How does an antibody grip a surface crowded with arginines? Each offers a positive, hydrogen-bonding tip on a long, greasy stem, so a binder has both charge and shape to contend with. That is the problem posed by this site on a YlxR domain-containing protein.

The target sequence, possibly a single domain, is: MDPVRTCIGCRSRAPRSSLLRVVAQQSRVLADTSAVLPGRGAWLHPTLECLRLAQRRRAFGRALRVTGELDTSDLENRLNG

The starting antibody Fv is: VH: QVQLQQSGAELARPGASVKLSCKASGYTFTDYFINWVKQRTGQGLEWIGEIYPKEGTTYYNEKFKGKATLTADKSSSTAYMQLSSLTSEDSAVYFCTREPAVDDDDDDDREYWGQGTLVTVSA VL: QAVVTQESALTTSPGETVTLTCRSSTGAGIEYMGINWVQEKPDHLFTGLIGGTSNRAPGVPARFSGSLIGDKAALTITGAQTEDEAIYFCALETPYSTVFGGGTKLTVL

Predicted starting complex, target first:
């Protein structure tokens, strides 16, 4: 049974398999496509729209429990394709 | 029990300023955005802007830049909105709201609304 | 600048199912944006019903549900009750702003 998670962008609930796990490392937000990286993760629809909603809401730092600015550029580049 | 208690009605003259307050209780004030919303009779609801009290970060509806200034006092768990250079167009009821939780770890999925503050601008 | 459009008024009867809709003027991206629904009852009593397009807030009766239908967000009341007579606003969350619809006045006769 695929667990359900809330997208930190649009706040919709979706099957985990439809969402991208993200983690914070060294003030960067990294995509964790295999959901294997250690540490606290958050879940995001792999779309630019949900990325931008999450940025507006400061959702990456809030969900990942990181203070300070987070660099989302790697994630942006991944989703621009 | 999440509550947003807003300050009392304001009567002001054109050109003056008023500062509205929104005191939060029942949750960790710094963890949630506070939004401000304007309601004029016959015009529905307009989003004014939002503040994240932990950082002091603000976002404004372009229409309200220069009109509204949002601040927060973490020690008193109170958000403020100052309206400047008042005109009759500013006569309205103003609400503060608290956003729902950002992720799955918090089951507080509700948007909470204050009771509103009536602002009347008359000569 | 998106404009959010809702029916201005709808009438239903107790026990009936009624659906309120919410559409963005751009038509694009409603499935990618957060849609909230809020109920206004007399004396400015606002209650958040739905967040994230379909997530019913705690304590909101199960007869309220949110969904996407085509290019619209929808609030469905299954088995409307007389106390559901109210004004219902949707709010579209974008990366840059929050935009309210004009509100739907629901009458339950």
């Amino acid at each position: 049974m695929d667990p359900v998670r809330t997208c930190i962008g649009c706040r919709s609930r979706a099957p985990r398999s439809s969402l991208l796990r993200v983690v914070a490392q060294q003030s960067r937000v990294l995509a964790d496509t295999s959901a294997v990286l250690p540490g606290r993760g958050a879940w995001l629809h792999p779309t630019l729209e949900c990325l931008r909603l999450a940025q507006r809401r400061r959702a990456f730092g809030r969900a990942l429990r990181v203070t300070g600015e987070l660099d989302t550029s790697d994630l942006e580049n991944r989703l621009n394709g | 029990q999440v509550q947003l208690q807003q300050s009392g009605a304001e009567l002001a003259r054109p050109g003056a300023s008023v500062k509205l307050s929104c005191k939060a209780s029942g949750y960790t004030f710094t963890d949630y955005f506070i939004n401000w919303v304007k309601q004029r009779t016959g015009q529905g609801l307009e989003w004014i802007g939002e503040i994240y009290p932990k950082e002091g970060t603000t976002y404004y509806n372009e229409k309200f830049k220069g009109k509204a200034t949002l601040t927060a006092d973490k020690s008193s768990s109170t958000a403020y909105m100052q309206l400047s250079s008042l005109t009759s167009e500013d006569s309205a009821v103003y609400f503060c709201t608290r956003e729902p939780a950002v992720d799955d770890d918090d089951d507080d999925d509700r948007e909470y609304w204050g009771q509103g503050t009536l602002v009347t601008v008359s000569a | 600048q998106a404009v959010v459009t809702q029916e201005s008024a709808l009438t239903t009867s107790p026990g009936e199912t009624v659906t309120l809709t919410c559409r963005s003027s751009t038509g694009a991206g409603i499935e990618y944006m957060g849609i909230n629904w809020v109920q206004e009852k007399p004396d400015h009593l606002f209650t958040g019903l739905i967040g994230g397009t379909s997530n019913r807030a705690p304590g909101v009766p199960a007869r309220f549900s949110g969904s996407l239908i085509g290019d619209k967000a929808a609030l469905t009341i299954t088995g409307a009750q007389t106390e559901d007579e109210a004004i219902y606003f949707c709010a579209l969350e974008t990366p840059y702003s929050t935009v309210f619809g004009g509100g739907t006045k629901l009458t339950v006769l």

Nothing here is measured in a lab: every structure and every outcome is computed. H: and L: mark the binder's heavy and light chains, each numbered sequentially, and residues without a prefix belong to the target. Each variant is made from the best design so far, initially the starting Fv.

L:p.Ile35Val trims a CDR-L1 residue that has no steady contact with the target. Relative to the starting design, it is predicted to bind about the same, and is not kept. Valine makes no steady contact either, so the missing methyl group probably matters little.

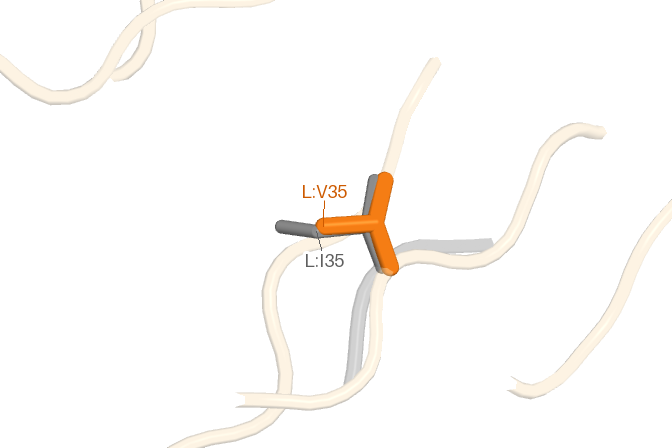
L:p.Ile35Val has no target residue near enough to draw; in the close-ups, old side chains are gray, new ones orange and target residues blue. Here and below, any dashes link polar atoms that lie close in one sampled model; some don't hold up in repeat predictions, and the text doesn't count them.

H:p.Glu50Ile replaces a CDR-H2 carboxylate that forms a salt bridge with Arg56. By the model's reckoning, this variant is a weaker binder, so the glutamate stays. Isoleucine has no steady target contact, and L:Glu93 and L:Thr98 also let go of Arg56. The acid may hold that arginine where both chains can reach it.

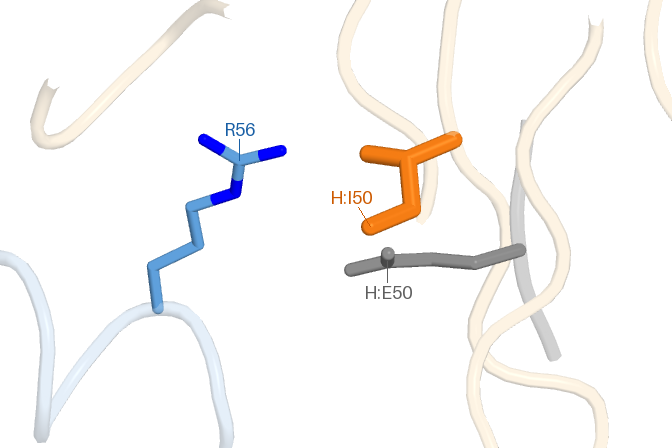
H:p.Glu50Ile is shown with Arg56.

L:p.Thr53Gln lengthens a CDR-L2 side chain that only grazes Ser12. The predicted call: better, making this the best design so far. Glutamine rests against Ser12 and L:Pro95 gains contact with Leu53, although the L:Gly52 backbone bond to Ser12 and the L:Glu93 bridge to Arg56 are among the losses. The longer reach may improve the fit.

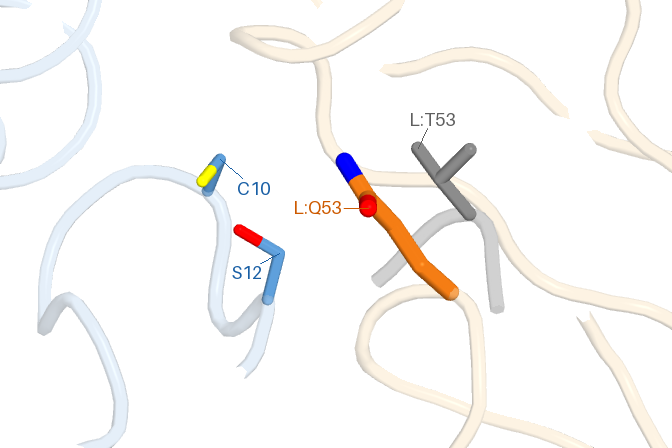
L:p.Thr53Gln is shown with Cys10 and Ser12.

L:p.Asn36His alters a CDR-L1 position with no lasting hold on the target. Against the best design so far, predicted binding is about level, and asparagine remains. Histidine finds no steady partner either, which likely explains the indifference.

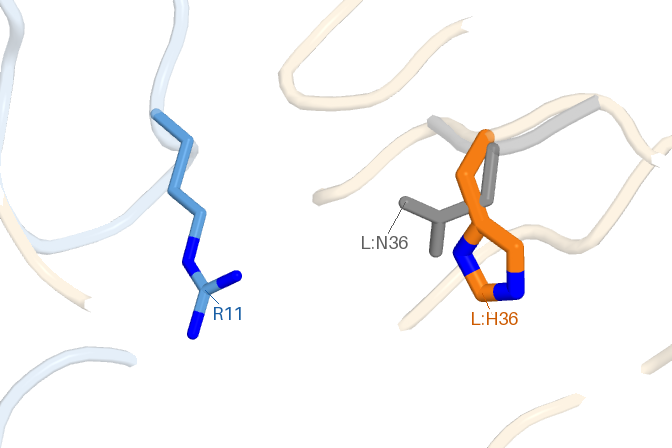
L:p.Asn36His is shown with Arg11.

L:p.Glu31Trp puts a large aromatic group in CDR-L1, where glutamate brushes Cys10 and Ser12. The model expects a weaker binder, and the swap is dropped. Tryptophan makes no steady contact, while CDR-H3 shifts: H:Glu99 trades Arg62 for Arg57, and H:Asp103 loses Arg65. The harm may be indirect, but the contacts do not show how it spreads.

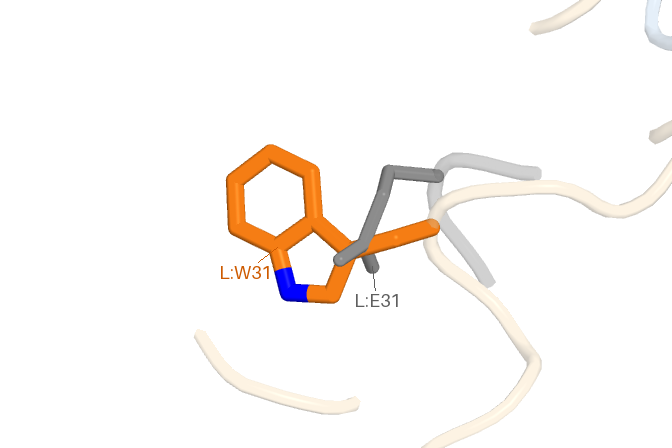
L:p.Glu31Trp is shown with no target residue close enough to draw.

L:p.Gly34Thr adds a branched side chain where a CDR-L1 glycine lightly touches Cys10 and Leu53. The predicted call: far worse, so glycine stays. The model cannot place this variant on the target with confidence, leaving no contacts to interpret. Branching right beside the backbone might crowd the loop, but that is conjecture.

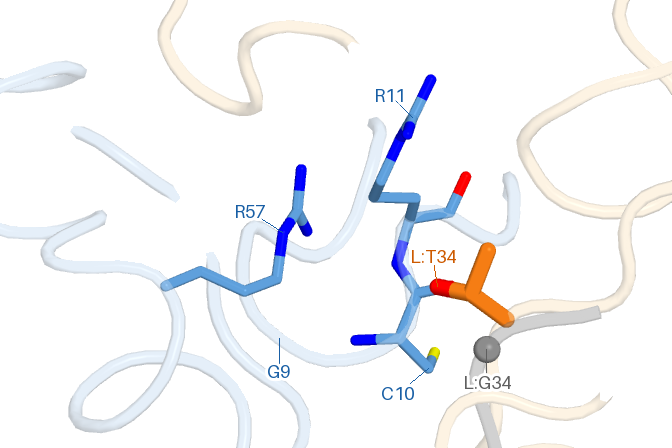
L:p.Gly34Thr, laid onto the earlier design's pose, is shown with Gly9, Cys10, Arg11 and Arg57.

H:p.Thr57Val/L:p.Glu31Arg/L:p.Met33Pro spans both chains. H:Thr57, in CDR-H2, hydrogen-bonds to Arg58; L:Glu31 skims Cys10 and Ser12, and L:Met33 skims Cys10 and Leu53. Relative to the best design so far, the variant is predicted to bind better, and all three swaps carry forward. Valine only grazes Arg58, arginine has no steady partner, and proline brushes Cys10 and Ser12. The contacts of L:Gln53 with Ser12 and L:Pro95 with Leu53 disappear. None of this explains the gain, and no single swap can claim it.

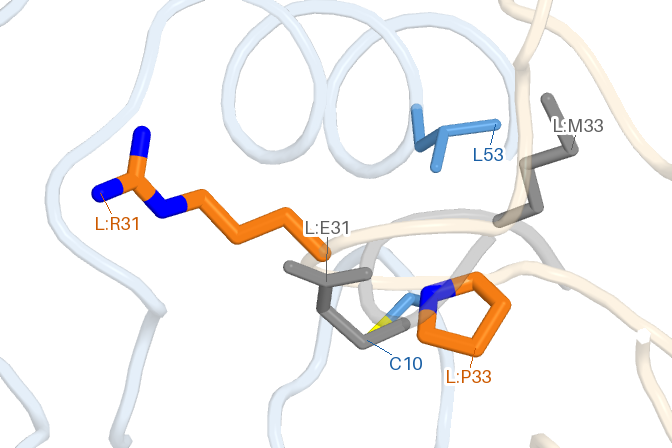
L:p.Glu31Arg/L:p.Met33Pro is shown with Cys10 and Leu53.

H:p.Glu99Asp shortens the CDR-H3 acid that bridges Arg11 and Arg62. By the model's reckoning, this is a stronger binder, and it becomes the best design so far. Aspartate keeps both salt bridges, the H:Pro100 backbone gains a hydrogen bond to Arg62, and H:Glu55 and H:Val57 settle against Arg58. The same charge on a shorter tether may seat the heavy chain more snugly.

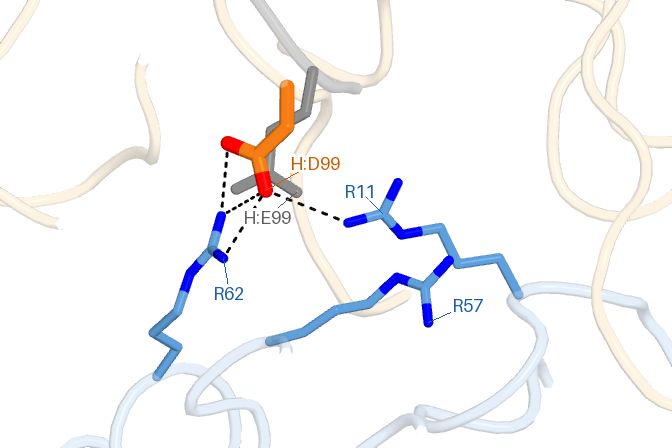
H:p.Glu99Asp is shown with Arg11, Arg57 and Arg62.

H:p.Asp31Ile changes a CDR-H1 residue that hydrogen-bonds to Arg62 through its backbone. The predicted call: worse, and aspartate is retained. Isoleucine preserves that bond and even leans on Arg62, but H:Asp99 loses both salt bridges and H:Pro100 its hydrogen bond. The added nonpolar contact seems a poor exchange for the polar network around this arginine.

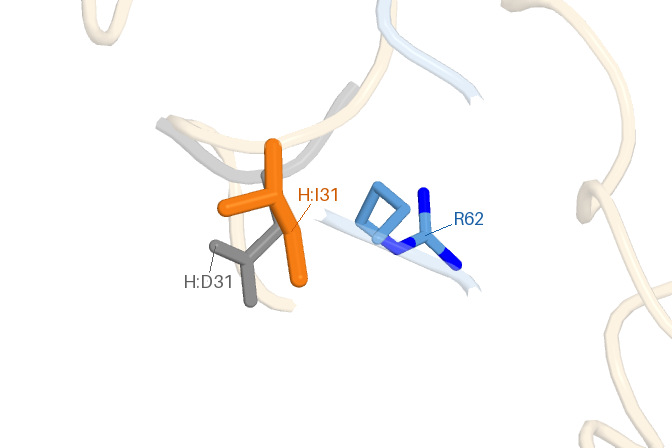
H:p.Asp31Ile is shown with Arg62.

L:p.Tyr32Ala/L:p.Gly34Met/L:p.Ser97Met replaces a tyrosine lying against Glu49, the glycine near Cys10, and a CDR-L3 serine whose backbone bonds to Arg56. Compared with the best design so far, it is expected to bind about equally, and is set aside. Alanine still meets Glu49, L:Met34 contacts Cys10 and Leu53, and the backbone bond survives. So L:34 can hold a side chain. Unbranched methionine may fit where threonine does not, though the neighbouring residues now differ too.

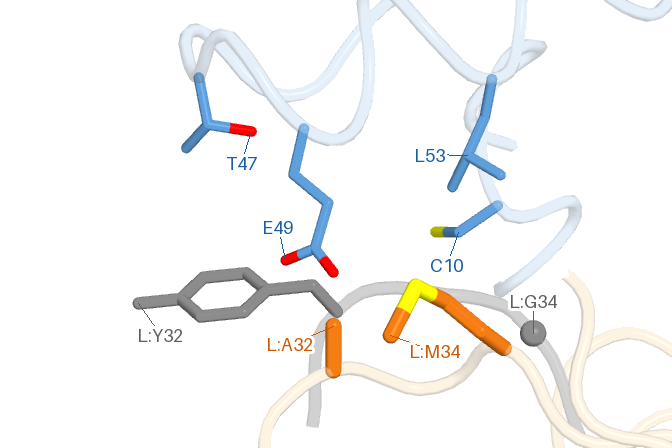
L:p.Tyr32Ala/L:p.Gly34Met is shown with Cys10, Thr47, Glu49 and Leu53.

H:p.Glu50Tyr/H:p.Asp103Trp/L:p.Gly51Tyr introduces three aromatics. H:Glu50 pairs with Arg56; H:Asp103, in CDR-H3, bridges Arg40 and Arg65 and touches Ala63; and the framework residue L:Gly51 grazes Arg11. The model rates this a far weaker binder, and it is discarded. H:Tyr50 bonds to the Arg56 backbone, tryptophan lies against Ile8 and Ala63, and L:Tyr51 hardly engages Arg11. The salt bridges of both acids are gone, a plausible cause, although the added bulk may share the blame.

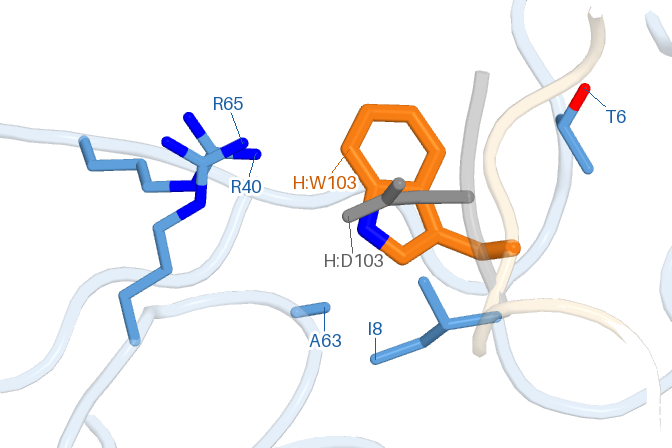
H:p.Asp103Trp is shown with Thr6, Ile8, Arg40, Ala63 and Arg65.

H:p.Asp31Ser/H:p.Tyr52Leu/L:p.Tyr32Gln changes the aspartate whose backbone holds Arg62, a CDR-H2 ring resting on Arg58 and Arg62, and the tyrosine against Glu49. The predicted call: far worse, so none is adopted. Serine keeps the backbone bond, leucine reaches only Arg58, and glutamine merely skims Cys10, His45, Thr47 and Cys50. Arg62 also loses its bonds to H:Asp99 and H:Pro100, which may be the trouble, though this variant cannot separate the swaps.

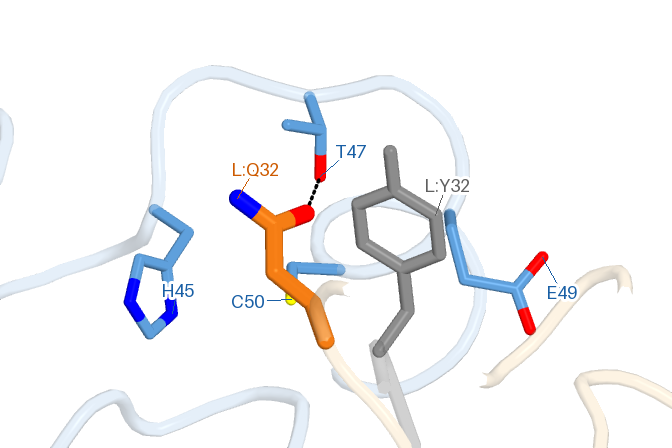
L:p.Tyr32Gln is shown with His45, Thr47, Glu49 and Cys50.

L:p.Pro33Met restores the original residue where proline now lightly touches Cys10, Glu49 and Leu53. Relative to the best design so far, predicted binding hardly moves, and proline stays. Methionine brushes Cys10 and Leu53, L:Tyr32 gains contacts, and L:Glu93 loses a bridge to Arg11. Proline therefore seems unnecessary for preserving the earlier gain.

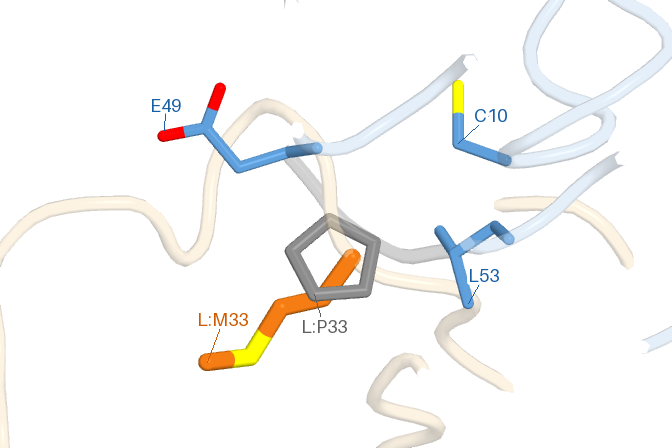
L:p.Pro33Met is shown with Cys10, Glu49 and Leu53.

H:p.Tyr52Leu, now alone, removes the ring that lies on Arg58 and Arg62. By the model's reckoning, the variant binds more weakly, so tyrosine remains. Leucine again reaches only Arg58. Arg62 picks up H:Tyr32 and H:Asp106 but loses its bonds to H:Asp99 and H:Pro100. Flat rings suit arginine's planar tip, and this one probably positions Arg62 for CDR-H3. The drop is smaller than in the triple variant, suggesting that the other swaps there add to the cost.

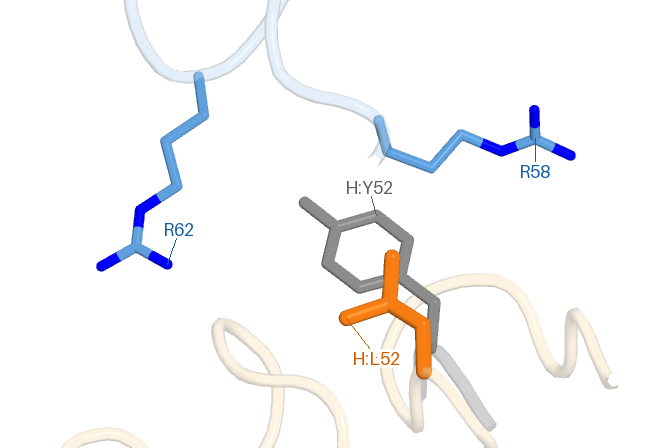
H:p.Tyr52Leu is shown with Arg58 and Arg62.

L:p.Glu93Asp shortens a CDR-L3 acid that bridges Arg11 and Arg57 and lies along the latter. The predicted call: no real difference, and glutamate is kept. Aspartate holds Arg57 in both ways but gives up Arg11, so that second bridge appears dispensable.

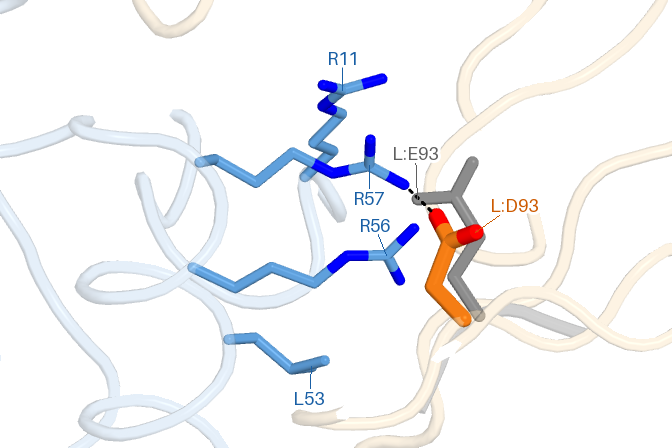
L:p.Glu93Asp is shown with Arg11, Leu53, Arg56 and Arg57.

H:p.Asp31Gln/H:p.Asp99Gln/H:p.Asp105Tyr neutralizes three acids. H:Asp31 holds Arg62 through its backbone, H:Asp99 bridges Arg11 and Arg62, and H:Asp105, in CDR-H3, pairs with Arg40. Against the best design so far, it is predicted to bind worse, and is left behind. H:Gln31 only grazes Arg62, H:Gln99 hydrogen-bonds to Arg57, and tyrosine rests on Arg40 while bonding to the Gly41 backbone. Arg62 also slips from H:Tyr52, H:Pro100 and H:Val102. The neutral contacts apparently cannot replace the charged ones, though each swap's share is unknown.

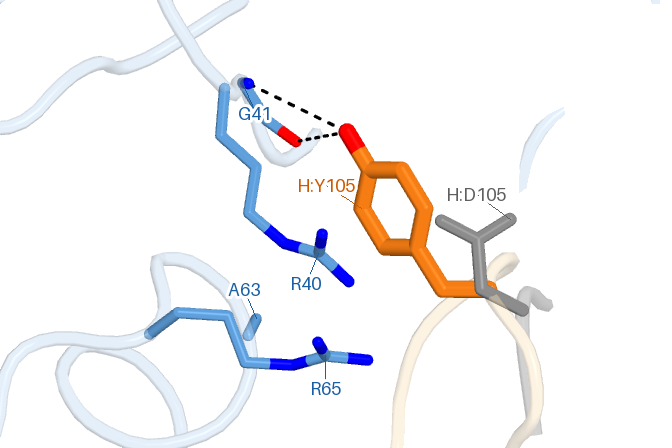
H:p.Asp105Tyr is shown with Arg40, Gly41, Ala63 and Arg65.

L:p.Ser97Gly strips the side chain from a residue whose backbone bonds to Arg56. The model considers it about as good a binder as the best design so far, which stands. Glycine keeps the bond, as methionine does, presumably because only the main chain is needed.

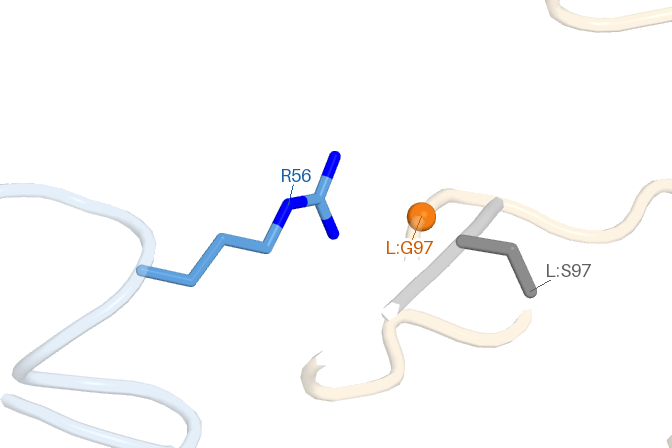
L:p.Ser97Gly is shown with Arg56.

The best design overall carries H:p.Thr57Val/H:p.Glu99Asp/L:p.Glu31Arg/L:p.Met33Pro/L:p.Thr53Gln. It is predicted to bind far better than the starting Fv, with a confidently modelled interface.

Its sequence is: VH: QVQLQQSGAELARPGASVKLSCKASGYTFTDYFINWVKQRTGQGLEWIGEIYPKEGVTYYNEKFKGKATLTADKSSSTAYMQLSSLTSEDSAVYFCTRDPAVDDDDDDDREYWGQGTLVTVSA VL: QAVVTQESALTTSPGETVTLTCRSSTGAGIRYPGINWVQEKPDHLFTGLIGGQSNRAPGVPARFSGSLIGDKAALTITGAQTEDEAIYFCALETPYSTVFGGGTKLTVL

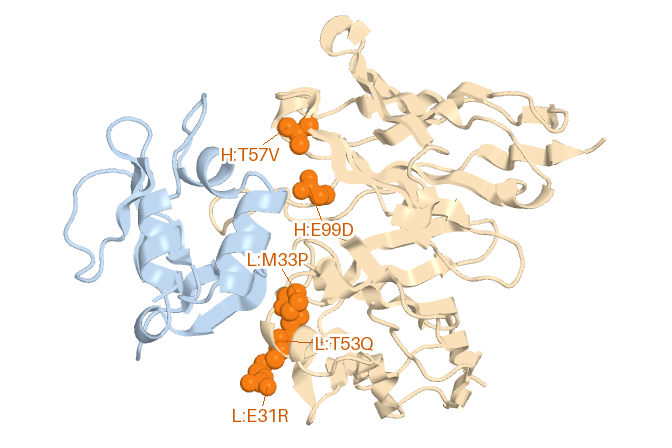
The final complex has the target in pale blue, the binder in pale orange and the side chains that differ from the start as orange spheres.

For this target, the predictions favor well-placed acids supported by aromatic packing. The clearest preferences are glutamate at H:50 for Arg56, aspartate over glutamate at H:99 for Arg11 and Arg62, tyrosine at H:52 against Arg58 and Arg62, and aspartate over isoleucine at H:31. H:Asp103 and H:Asp105 cover Arg40, and the former also Arg65, though both are only changed alongside other swaps. H:Phe33, H:Glu55 and H:Asp104 engage further arginines but remain untested.

The light chain looks more forgiving. Either acid serves Arg57 at L:93, L:97 contributes through its backbone, and L:33, L:35 and L:36 tolerate the swaps tried. Glutamine is favored over threonine at L:53.

The predictions argue against threonine at L:34, tryptophan at L:31, and exchanging the heavy chain's arginine-binding acids for neutral or greasy side chains. Above all, they disfavor swaps that unsettle the network around Arg62, even when the new residue makes an attractive contact of its own.